The target is a polymer-forming cytoskeletal protein from Alphaproteobacteria: MATSETGKKLVVGKDICLSGEITACDTLVVEGQVEASLQGSRVFEVAECGDFKGNVEIEIAEIRGRFEGELVANSRLIIRRSGIATGNIRYRELEIEQGGRISGSVEVLPETGEGSPKESTEGT

The starting binder is an antibody Fv: VH: EVQLLESGGGLEQPGGSLRLSCVVSGFTISDYNLNWVRQAPGKGLEWVAIIWGLSGVTYHADSVKGRFTISRDDSKNTLFLQMNNLRAEDTAVYYCTTNFLGRGGKKPDFWGQGTLVTVSS VL: DIVMTQSPLSLPVSPGEPASISCRSTQSLLAIGLNFLDWYLQKPGQSPQLLIYLASNRYSGVPDRFSGSGSGTYFTLKISRVEAEDFGVYYCVQTLHNLLTFGQGTKLEIK

Modelled complex:
């Protein structure tokens, strides 16, 4: 018998507006308008008609619609053809399709063994 | 060079408490999600808890929820597992390890050596 | 929680032969076109090591004889020609939900 009660997925449907803080969510799918903080999630998806503003900490993000704010993708940020990500964007891997856009402060997260980017100054 | 060094294991009675430590060198622990995974003697792997690097959000397996607490001290670059109300079924080698999500091959796959916790009367 | 079921639990194989291990989940692991399923090998007396991530991608340094496939609820790890260093216990783990769950393990052992 399969357990059907696992995984916490939230879908914000088209034309729905939601604001607030989202915790304990494994997957967030945005088809409507969301202004929120999302922490400690595995998957973040902004659908083509979706619009998200706020702060996101996730493992993998896929942006087909609009994102604005702060985003940390601990594994991968995927920006599809129609996707626009703006703001303070940090990721370890970036996959961007032709037509996708990313702008603002864009940084690659440190890899193990590197820590913060190494300073090239010899005074330290 | 990356090292994850577990300590704090030992023999304890049912109902007792232990605190495990995992001292990390070679990366900043708040840059990664970190986990505790355990393995009872002769048995398979069982995930215990995760702490998210940036936010510090935590999740615990149902088998330990309410009894175990994952935490960290960023100033000491150290991960902890506070284990209360121990049971015989908590007997296992406890590993600290980096997160399990697919990483595109650049994230390291690091595990500590493990520390043994034995719960028996 | 998502239950992960491996088959077989024990797989005797002679070196040089192929091996195939399956892993089934109670819920789909497919999201955003990716399958959130990893494979690990634990050799005797060692900590686990990552072999395959996101169902089909070999981790750095993993030999080409290892391959992963599958989608949704059913996944397979294949070894085209088992080598002496491949013996040990293989685990699948779902990584879609924060409450991570491993399969029971498949012990690959000398026939």
């Amino acid at each position: 018998m399969a357990t059907s009660e696992t995984g916490k997925k939230l879908v914000v449907g088209k034309d729905i507006c939601l604001s607030g803080e989202i915790t304990a969510c494994d997957t967030l799918v945005v088809e409507g308008q969301v202004e929120a903080s999302l922490q400690g999630s595995r998957v973040f998806e902004v659908a083509e008609c979706g619009d998200f503003k706020g702060n996101v900490e996730i493992e993998i993000a896929e942006i087909r619609g609009r994102f604005e704010g702060e985003l940390v993708a601990n594994s991968r940020l995927i920006i599809r053809r129609s996707g626009i990500a703006t703001g303070n964007i940090r990721y370890r891997e970036l996959e961007i399709e032709q037509g996708g856009r990313i702008s603002g402060s864009v940084e690659v997260l440190p890899e193990t063994g590197e820590g913060s980017p190494k300073e090239s100054t010899e005074g330290t | 060079e990356v090292q994850l060094l577990e300590s704090g294991g030992g023999l304890e009675q049912p109902g007792g408490s232990l605190r495990l430590s995992c001292v990390v060198s070679g990366f900043t622990i708040s840059d990664y999600n970190l986990n505790w995974v355990r393995q009872a003697p002769g048995k398979g792997l069982e995930w215990v808890a995760i702490i998210w690097g940036l936010s510090g959000v935590t999740y615990h397996a149902d088998s330990v929820k309410g009894r175990f607490t994952i935490s960290r001290d960023d100033s000491k670059n150290t991960l902890f597992l506070q284990m209360n109300n121990l049971r015989a079924e908590d007997t296992a080698v406890y590993y600290c390890t980096t997160n399990f999500l697919g990483r595109g091959g650049k994230k390291p796959d690091f595990w500590g050596q493990g520390t043994l916790v034995t719960v028996s009367s | 929680d998502i239950v992960m079921t491996q088959s077989p639990l024990s797989l005797p194989v002679s070196p040089g032969e192929p091996a195939s291990i399956s892993c089934r989940s109670t819920q789909s692991l497919l999201a955003i076109g990716l399958n959130f399923l990893d494979w690990y090998l634990q050799k005797p007396g060692q900590s686990p090591q990552l072999l395959i991530y996101l169902a089909s991608n070999r981790y750095s340094g993993v030999p080409d004889r290892f391959s992963g496939s599958g989608s949704g609820t059913y996944f397979t790890l294949k070894i085209s020609r088992v080598e002496a260093e491949d013996f040990g216990v293989y685990y699948c783990v779902q990584t879609l939900h924060n409450l991570l769950t491993f399969g029971q393990g498949t012990k690959l052992e000398i026939k």

The site spans strands and loops. The light chain covers a hydrophobic patch at target Val43 and Ile60 and reaches Asp26 and Arg42. The heavy chain meets the target's acidic Glu57 and Glu59, along with Arg92 and the loop from Pro110 to Thr112.

Numbering is sequential along each chain, and residues without a heavy-chain or light-chain label belong to the target. All structures and effects on binding here are computed predictions, not measurements.

## Mutant 1

Heavy-chain Y32H and L54I together are predicted to improve binding. Heavy-chain His32 hydrogen-bonds to Arg92, whereas the tyrosine bonded to the backbone of Pro110 and Thr112. Heavy-chain Ile54 keeps the leucine's backbone bond to Glu57 and its contact with Val72, and heavy-chain Leu101 gains a backbone bond to Ser75. Either substitution could be responsible. Both enter the parent, the best design so far, on which each new mutant is built and judged.

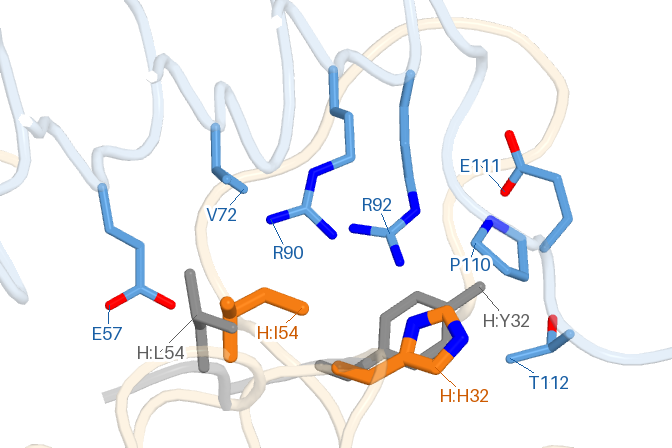
Heavy-chain Y32H and L54I, with old side chains gray, new ones orange, and target residues including Glu57, Val72, Arg92 and Thr112 blue. Dashes in these pictures mark polar contacts in a single prediction; some don't hold up in repeat predictions, and the text doesn't count them.

## Mutant 2

With heavy-chain W52D and light-chain L100P, the modelled interaction gets much weaker. Heavy-chain Trp52 lies across Gly40, Ser41 and Glu57 through Glu59, while light-chain Leu100 only grazes Arg42. The mutant cannot be placed reliably. Exchanging a broad ring for a negative charge beside glutamates is a plausible cause, although proline may also distort CDR-L3.

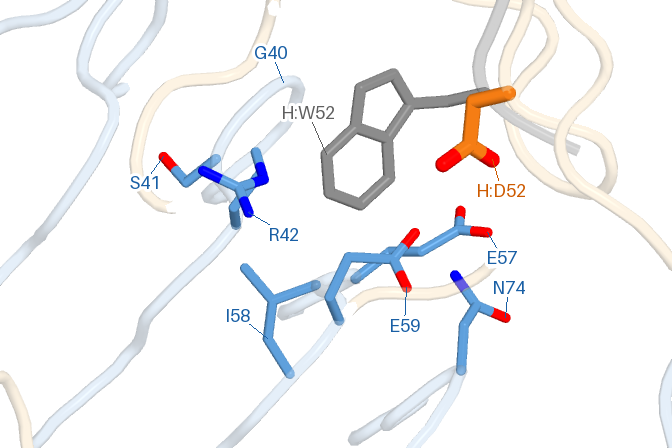
Heavy-chain W52D with target Gly40, Ser41, Glu57, Ile58 and Glu59.

## Mutant 3

Light-chain I32V and L54P are expected to hurt badly. Light-chain Ile32 spans Val43, Glu45, Ile60 and Glu62, but the shorter valine misses Val43 and Glu62. Light-chain Leu54 only brushes Arg76, and proline makes no lasting contact. Light-chain Leu34 also loses Ile60. Poorer coverage of the hydrophobic patch, a proline-strained CDR-L2, or both could explain the loss.

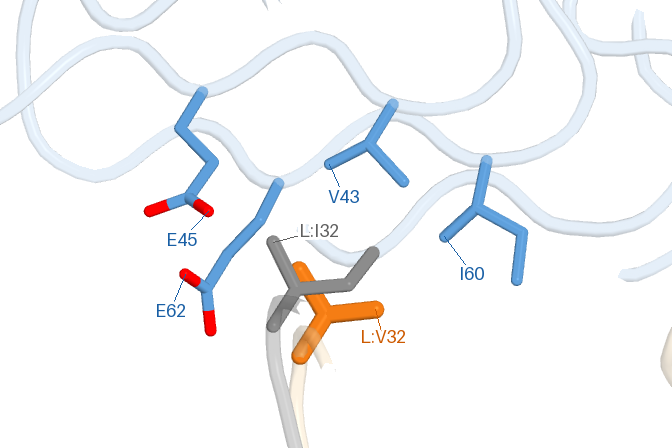
Light-chain I32V with target Val43, Glu45, Ile60 and Glu62.

## Mutant 4

Combining heavy-chain V57Y and L101K with light-chain Q27S is predicted to impair binding severely. In the parent, heavy-chain Val57 rests against Gln39, heavy-chain Leu101 against Glu59 and Ile60, and light-chain Gln27 bonds to the Glu5 backbone. Burying a lysine beside Ile60 may be costly, but without a dependable model of this complex the cause stays open.

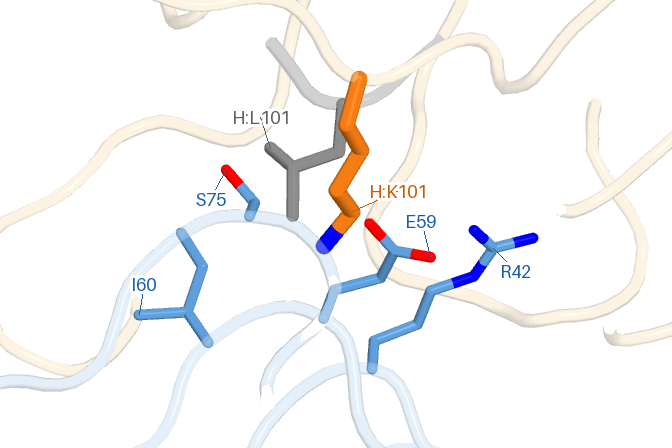
Heavy-chain L101K with target Arg42, Glu59, Ile60 and Ser75.

## Mutant 5

Heavy-chain W52S with light-chain L100Y is predicted to be very harmful, and no trustworthy binding arrangement emerges. Serine adds no charge, so losing the tryptophan's broad contact around Gly40 and Glu59 would explain both this result and mutant 2. However, both also replace light-chain Leu100, which could matter despite its marginal contact with Arg42.

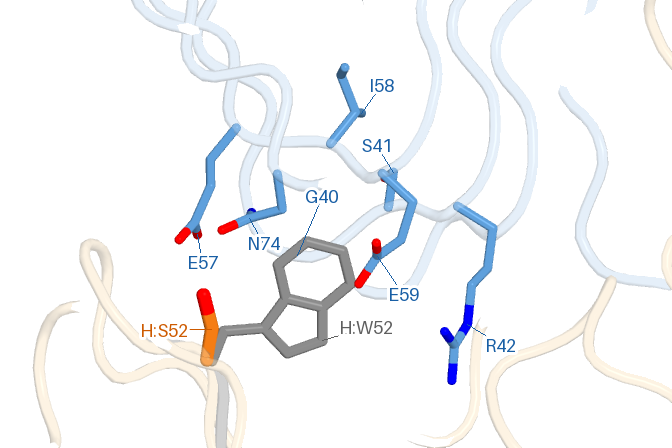
Heavy-chain W52S, laid onto the parent's pose, with target Gly40, Ser41, Glu57 and Glu59.

## Mutant 6

Heavy-chain D31Y and P108K, together with light-chain H97Q, make the modelled interaction stronger. Heavy-chain Tyr31 keeps the backbone bond to Arg92 and extends the aspartate's Pro110 contact to Leu109. Light-chain Gln97 stays against Gly7 and Asp26, adding hydrogen bonds to the Gly7 backbone and, through its own backbone, to Arg42. Heavy-chain position 108 remains peripheral, skimming Glu111 instead of Thr112. The Fv also shifts, which further obscures the source of the gain. All three substitutions join the parent.

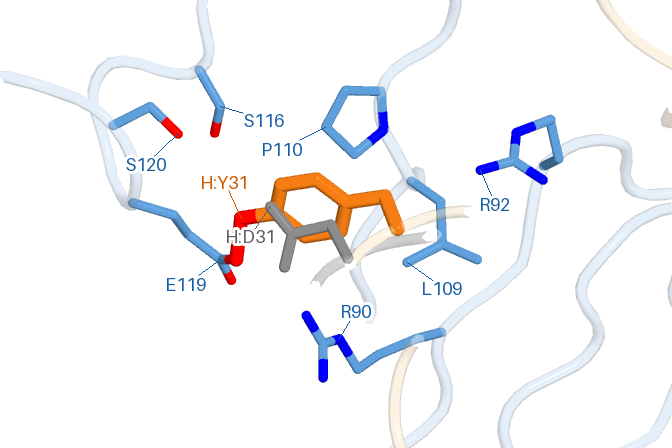
Heavy-chain D31Y with target Arg92, Leu109 and Pro110.

## Mutant 7

Heavy-chain G104N and light-chain I32L are predicted to be harmless but bring no gain, so the parent stays. Light-chain Leu32 reaches the same residues as isoleucine, suggesting that size matters more than branching here. Heavy-chain Asn104 loses the glycine's backbone bond to Glu93 at no evident net cost.

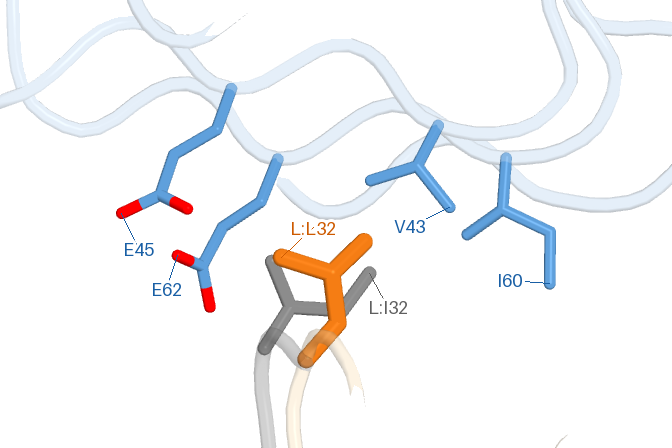
Light-chain I32L with target Val43, Glu45, Ile60 and Glu62.

## Mutant 8

Heavy-chain S55R and G102F are expected to hurt considerably. Heavy-chain Arg55 retains the Gln39 contact and the backbone bond to Glu57 but loses the serine hydroxyl's bond to that glutamate, and no salt bridge replaces it. Heavy-chain Phe102 leans on Glu111, which the glycine hardly reached, while heavy-chain Phe100 and Arg103 lose their hold on it. Either position may be too cramped for a large side chain.

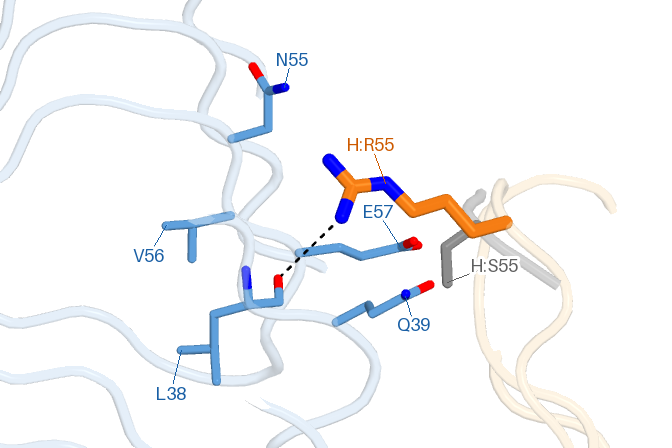
Heavy-chain S55R with target Gln39 and Glu57.

## Mutant 9

Heavy-chain F100Y and light-chain L34Y are expected to help. Heavy-chain Tyr100 preserves the ring's contacts with Arg92, Glu111 and Thr112 and adds hydrogen bonds to the backbone and side chain of Thr112. Light-chain Tyr34 settles against Ile60 and Ile78 and bonds to Arg76, where leucine made only glancing contact. Both sites seem to suit a ring with a polar tip, though their contributions cannot be separated. The pair is carried forward.

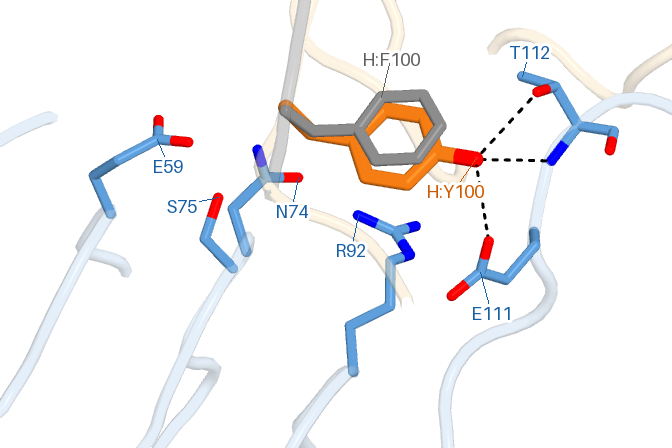
Heavy-chain F100Y with target Arg92, Glu111 and Thr112.

## Mutant 10

Heavy-chain Y31D and H32F leave predicted binding essentially unchanged. Restoring heavy-chain Asp31 gives up Leu109, while heavy-chain Phe32 lies more closely against Arg92, Glu111 and Thr112 than the histidine now does. Heavy-chain Lys108 gains a salt bridge to Glu111. These changes may cancel or may each matter little, and neither substitution is kept.

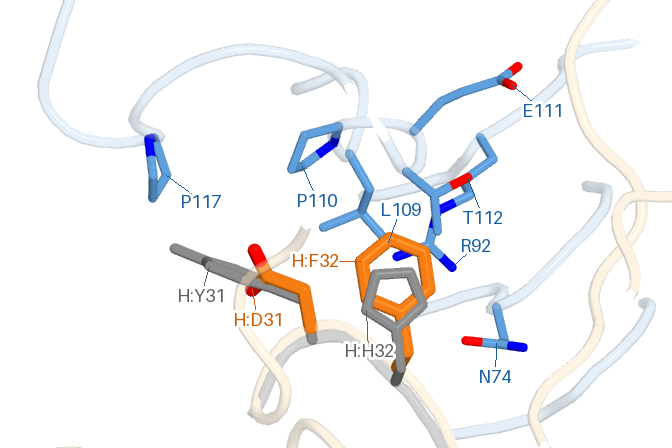
Heavy-chain Y31D and H32F with target Arg92 and Leu109 through Thr112.

## Mutant 11

With heavy-chain G105T and light-chain Y34N, the modelled interaction gets weaker. Light-chain Asn34 loses Ile60, Ile78 and the bond to Arg76, and heavy-chain Asn33 and Trp52 lose Glu59. Heavy-chain Thr105 gains a backbone bond to Glu93, apparently too little to compensate. This supports a role for the light-chain tyrosine without isolating it.

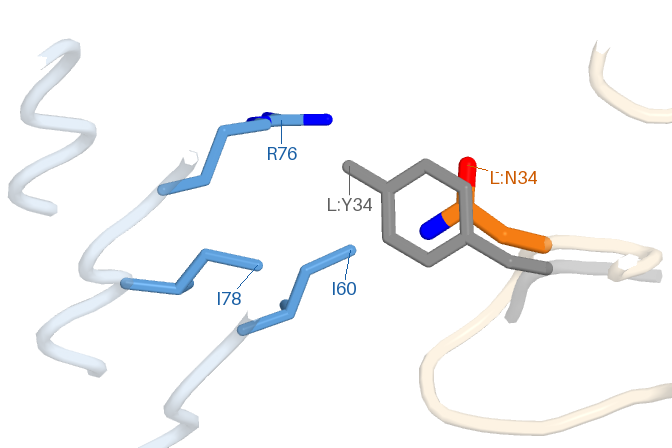
Light-chain Y34N with target Ile60, Arg76 and Ile78.

## Mutant 12

Heavy-chain Y31V, I54L and G102P are predicted to impair binding. Heavy-chain Val31 misses Leu109, and heavy-chain Leu54 keeps its backbone bond to Glu57 but no longer nestles against it. Heavy-chain Pro102, like the glycine, scarcely meets the target, yet heavy-chain Tyr100 and Arg103 lose backbone-mediated bonds to Thr112 and Glu111, respectively. Since mutant 10 tolerates losing Leu109, proline reshaping CDR-H3 is a reasonable suspect.

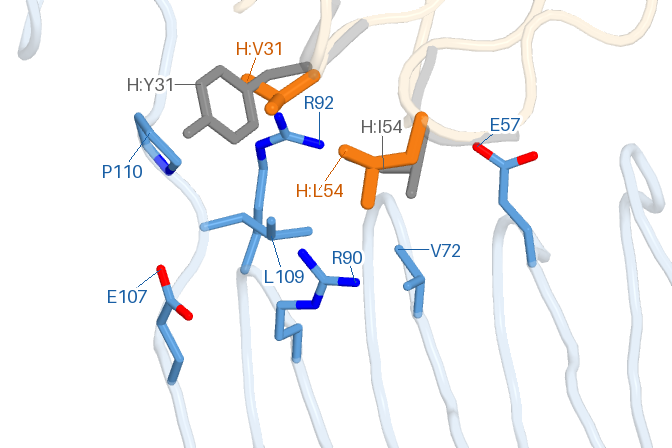
Heavy-chain Y31V and I54L with target Glu57, Val72, Leu109 and Pro110.

## Mutant 13

Heavy-chain G56Y and G102K plus light-chain Q97L make the modelled interaction far weaker. Neither glycine replacement gains a firm contact, even with the lysine near Glu93 and Glu111. Light-chain Leu97 cannot make glutamine's hydrogen bond to the Gly7 backbone. The Fv shifts, and heavy-chain Tyr100 loses Glu111. The missing bond or the loss of glycine's conformational freedom could be responsible.

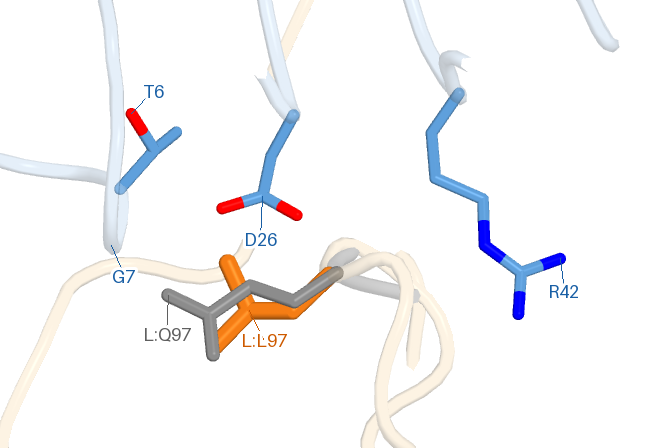
Light-chain Q97L with target Gly7, Asp26 and Arg42.

## Mutant 14

Heavy-chain V57N with light-chain T95Q is predicted to be harmful. Heavy-chain Asn57 trades valine's nonpolar contact with Gln39 for a hydrogen bond, while light-chain position 95 stays at the fringe of Arg42. The cost may be indirect: heavy-chain Trp52 loses Ser41 and Glu59, and heavy-chain Asn33 loses its bond to Glu59.

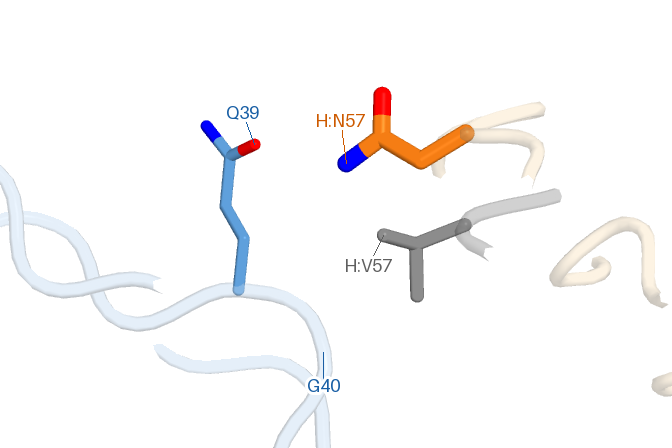
Heavy-chain V57N with target Gln39 and Gly40.

## The resulting design

The best design overall is mutant 9: VH: EVQLLESGGGLEQPGGSLRLSCVVSGFTISYHNLNWVRQAPGKGLEWVAIIWGISGVTYHADSVKGRFTISRDDSKNTLFLQMNNLRAEDTAVYYCTTNYLGRGGKKKDFWGQGTLVTVSS VL: DIVMTQSPLSLPVSPGEPASISCRSTQSLLAIGYNFLDWYLQKPGQSPQLLIYLASNRYSGVPDRFSGSGSGTYFTLKISRVEAEDFGVYYCVQTLQNLLTFGQGTKLEIK

It carries heavy-chain D31Y, Y32H, L54I, F100Y and P108K, and light-chain L34Y and H97Q. Its interface is modelled with confidence, and its predicted binding is much better than that of the starting Fv.

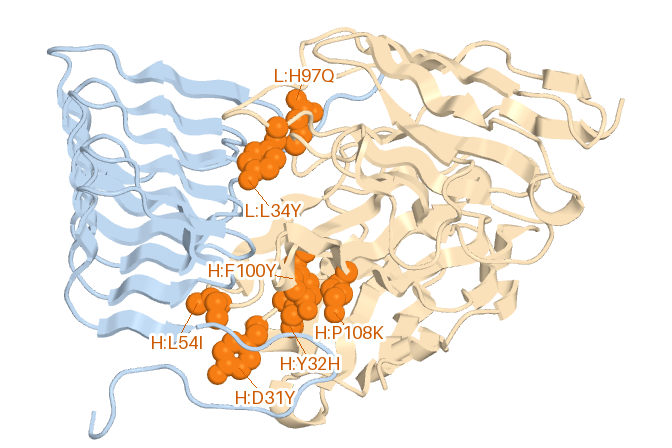
The whole final complex, with the target pale blue, the binder pale orange, and side chains that differ from the start as orange spheres.

## What this target wants

The predictions favor broad nonpolar contact edged with hydrogen bonds. Because every mutant combines substitutions, the preferences at single positions are inferences.

Around target Gln39 to Ser41 and Glu57 to Glu59, they favor a large ring at heavy-chain 52, an aliphatic residue at heavy-chain 54, and small hydrogen-bond donors such as heavy-chain Asn33 and Ser55. Along Arg92 and Leu109 to Thr112, they favor heavy-chain Tyr100, with more latitude at heavy-chain 31 and 32.

The Val43, Ile60 and Ile78 patch is best served by isoleucine or leucine at light-chain 32 and tyrosine at light-chain 34, beside the unchanged light-chain Phe36. Near Gly7 and Asp26, the favored design uses the amides of light-chain Gln97 and Asn98.

The predictions argue against shrinking heavy-chain Trp52 or light-chain Ile32 and Tyr34, introducing prolines into the binding loops, and replacing heavy-chain Gly102. Adding positive charge near the target's glutamates is no dependable shortcut: mutants with arginine or lysine at heavy-chain 55, 101 or 102 are all predicted to bind far more weakly.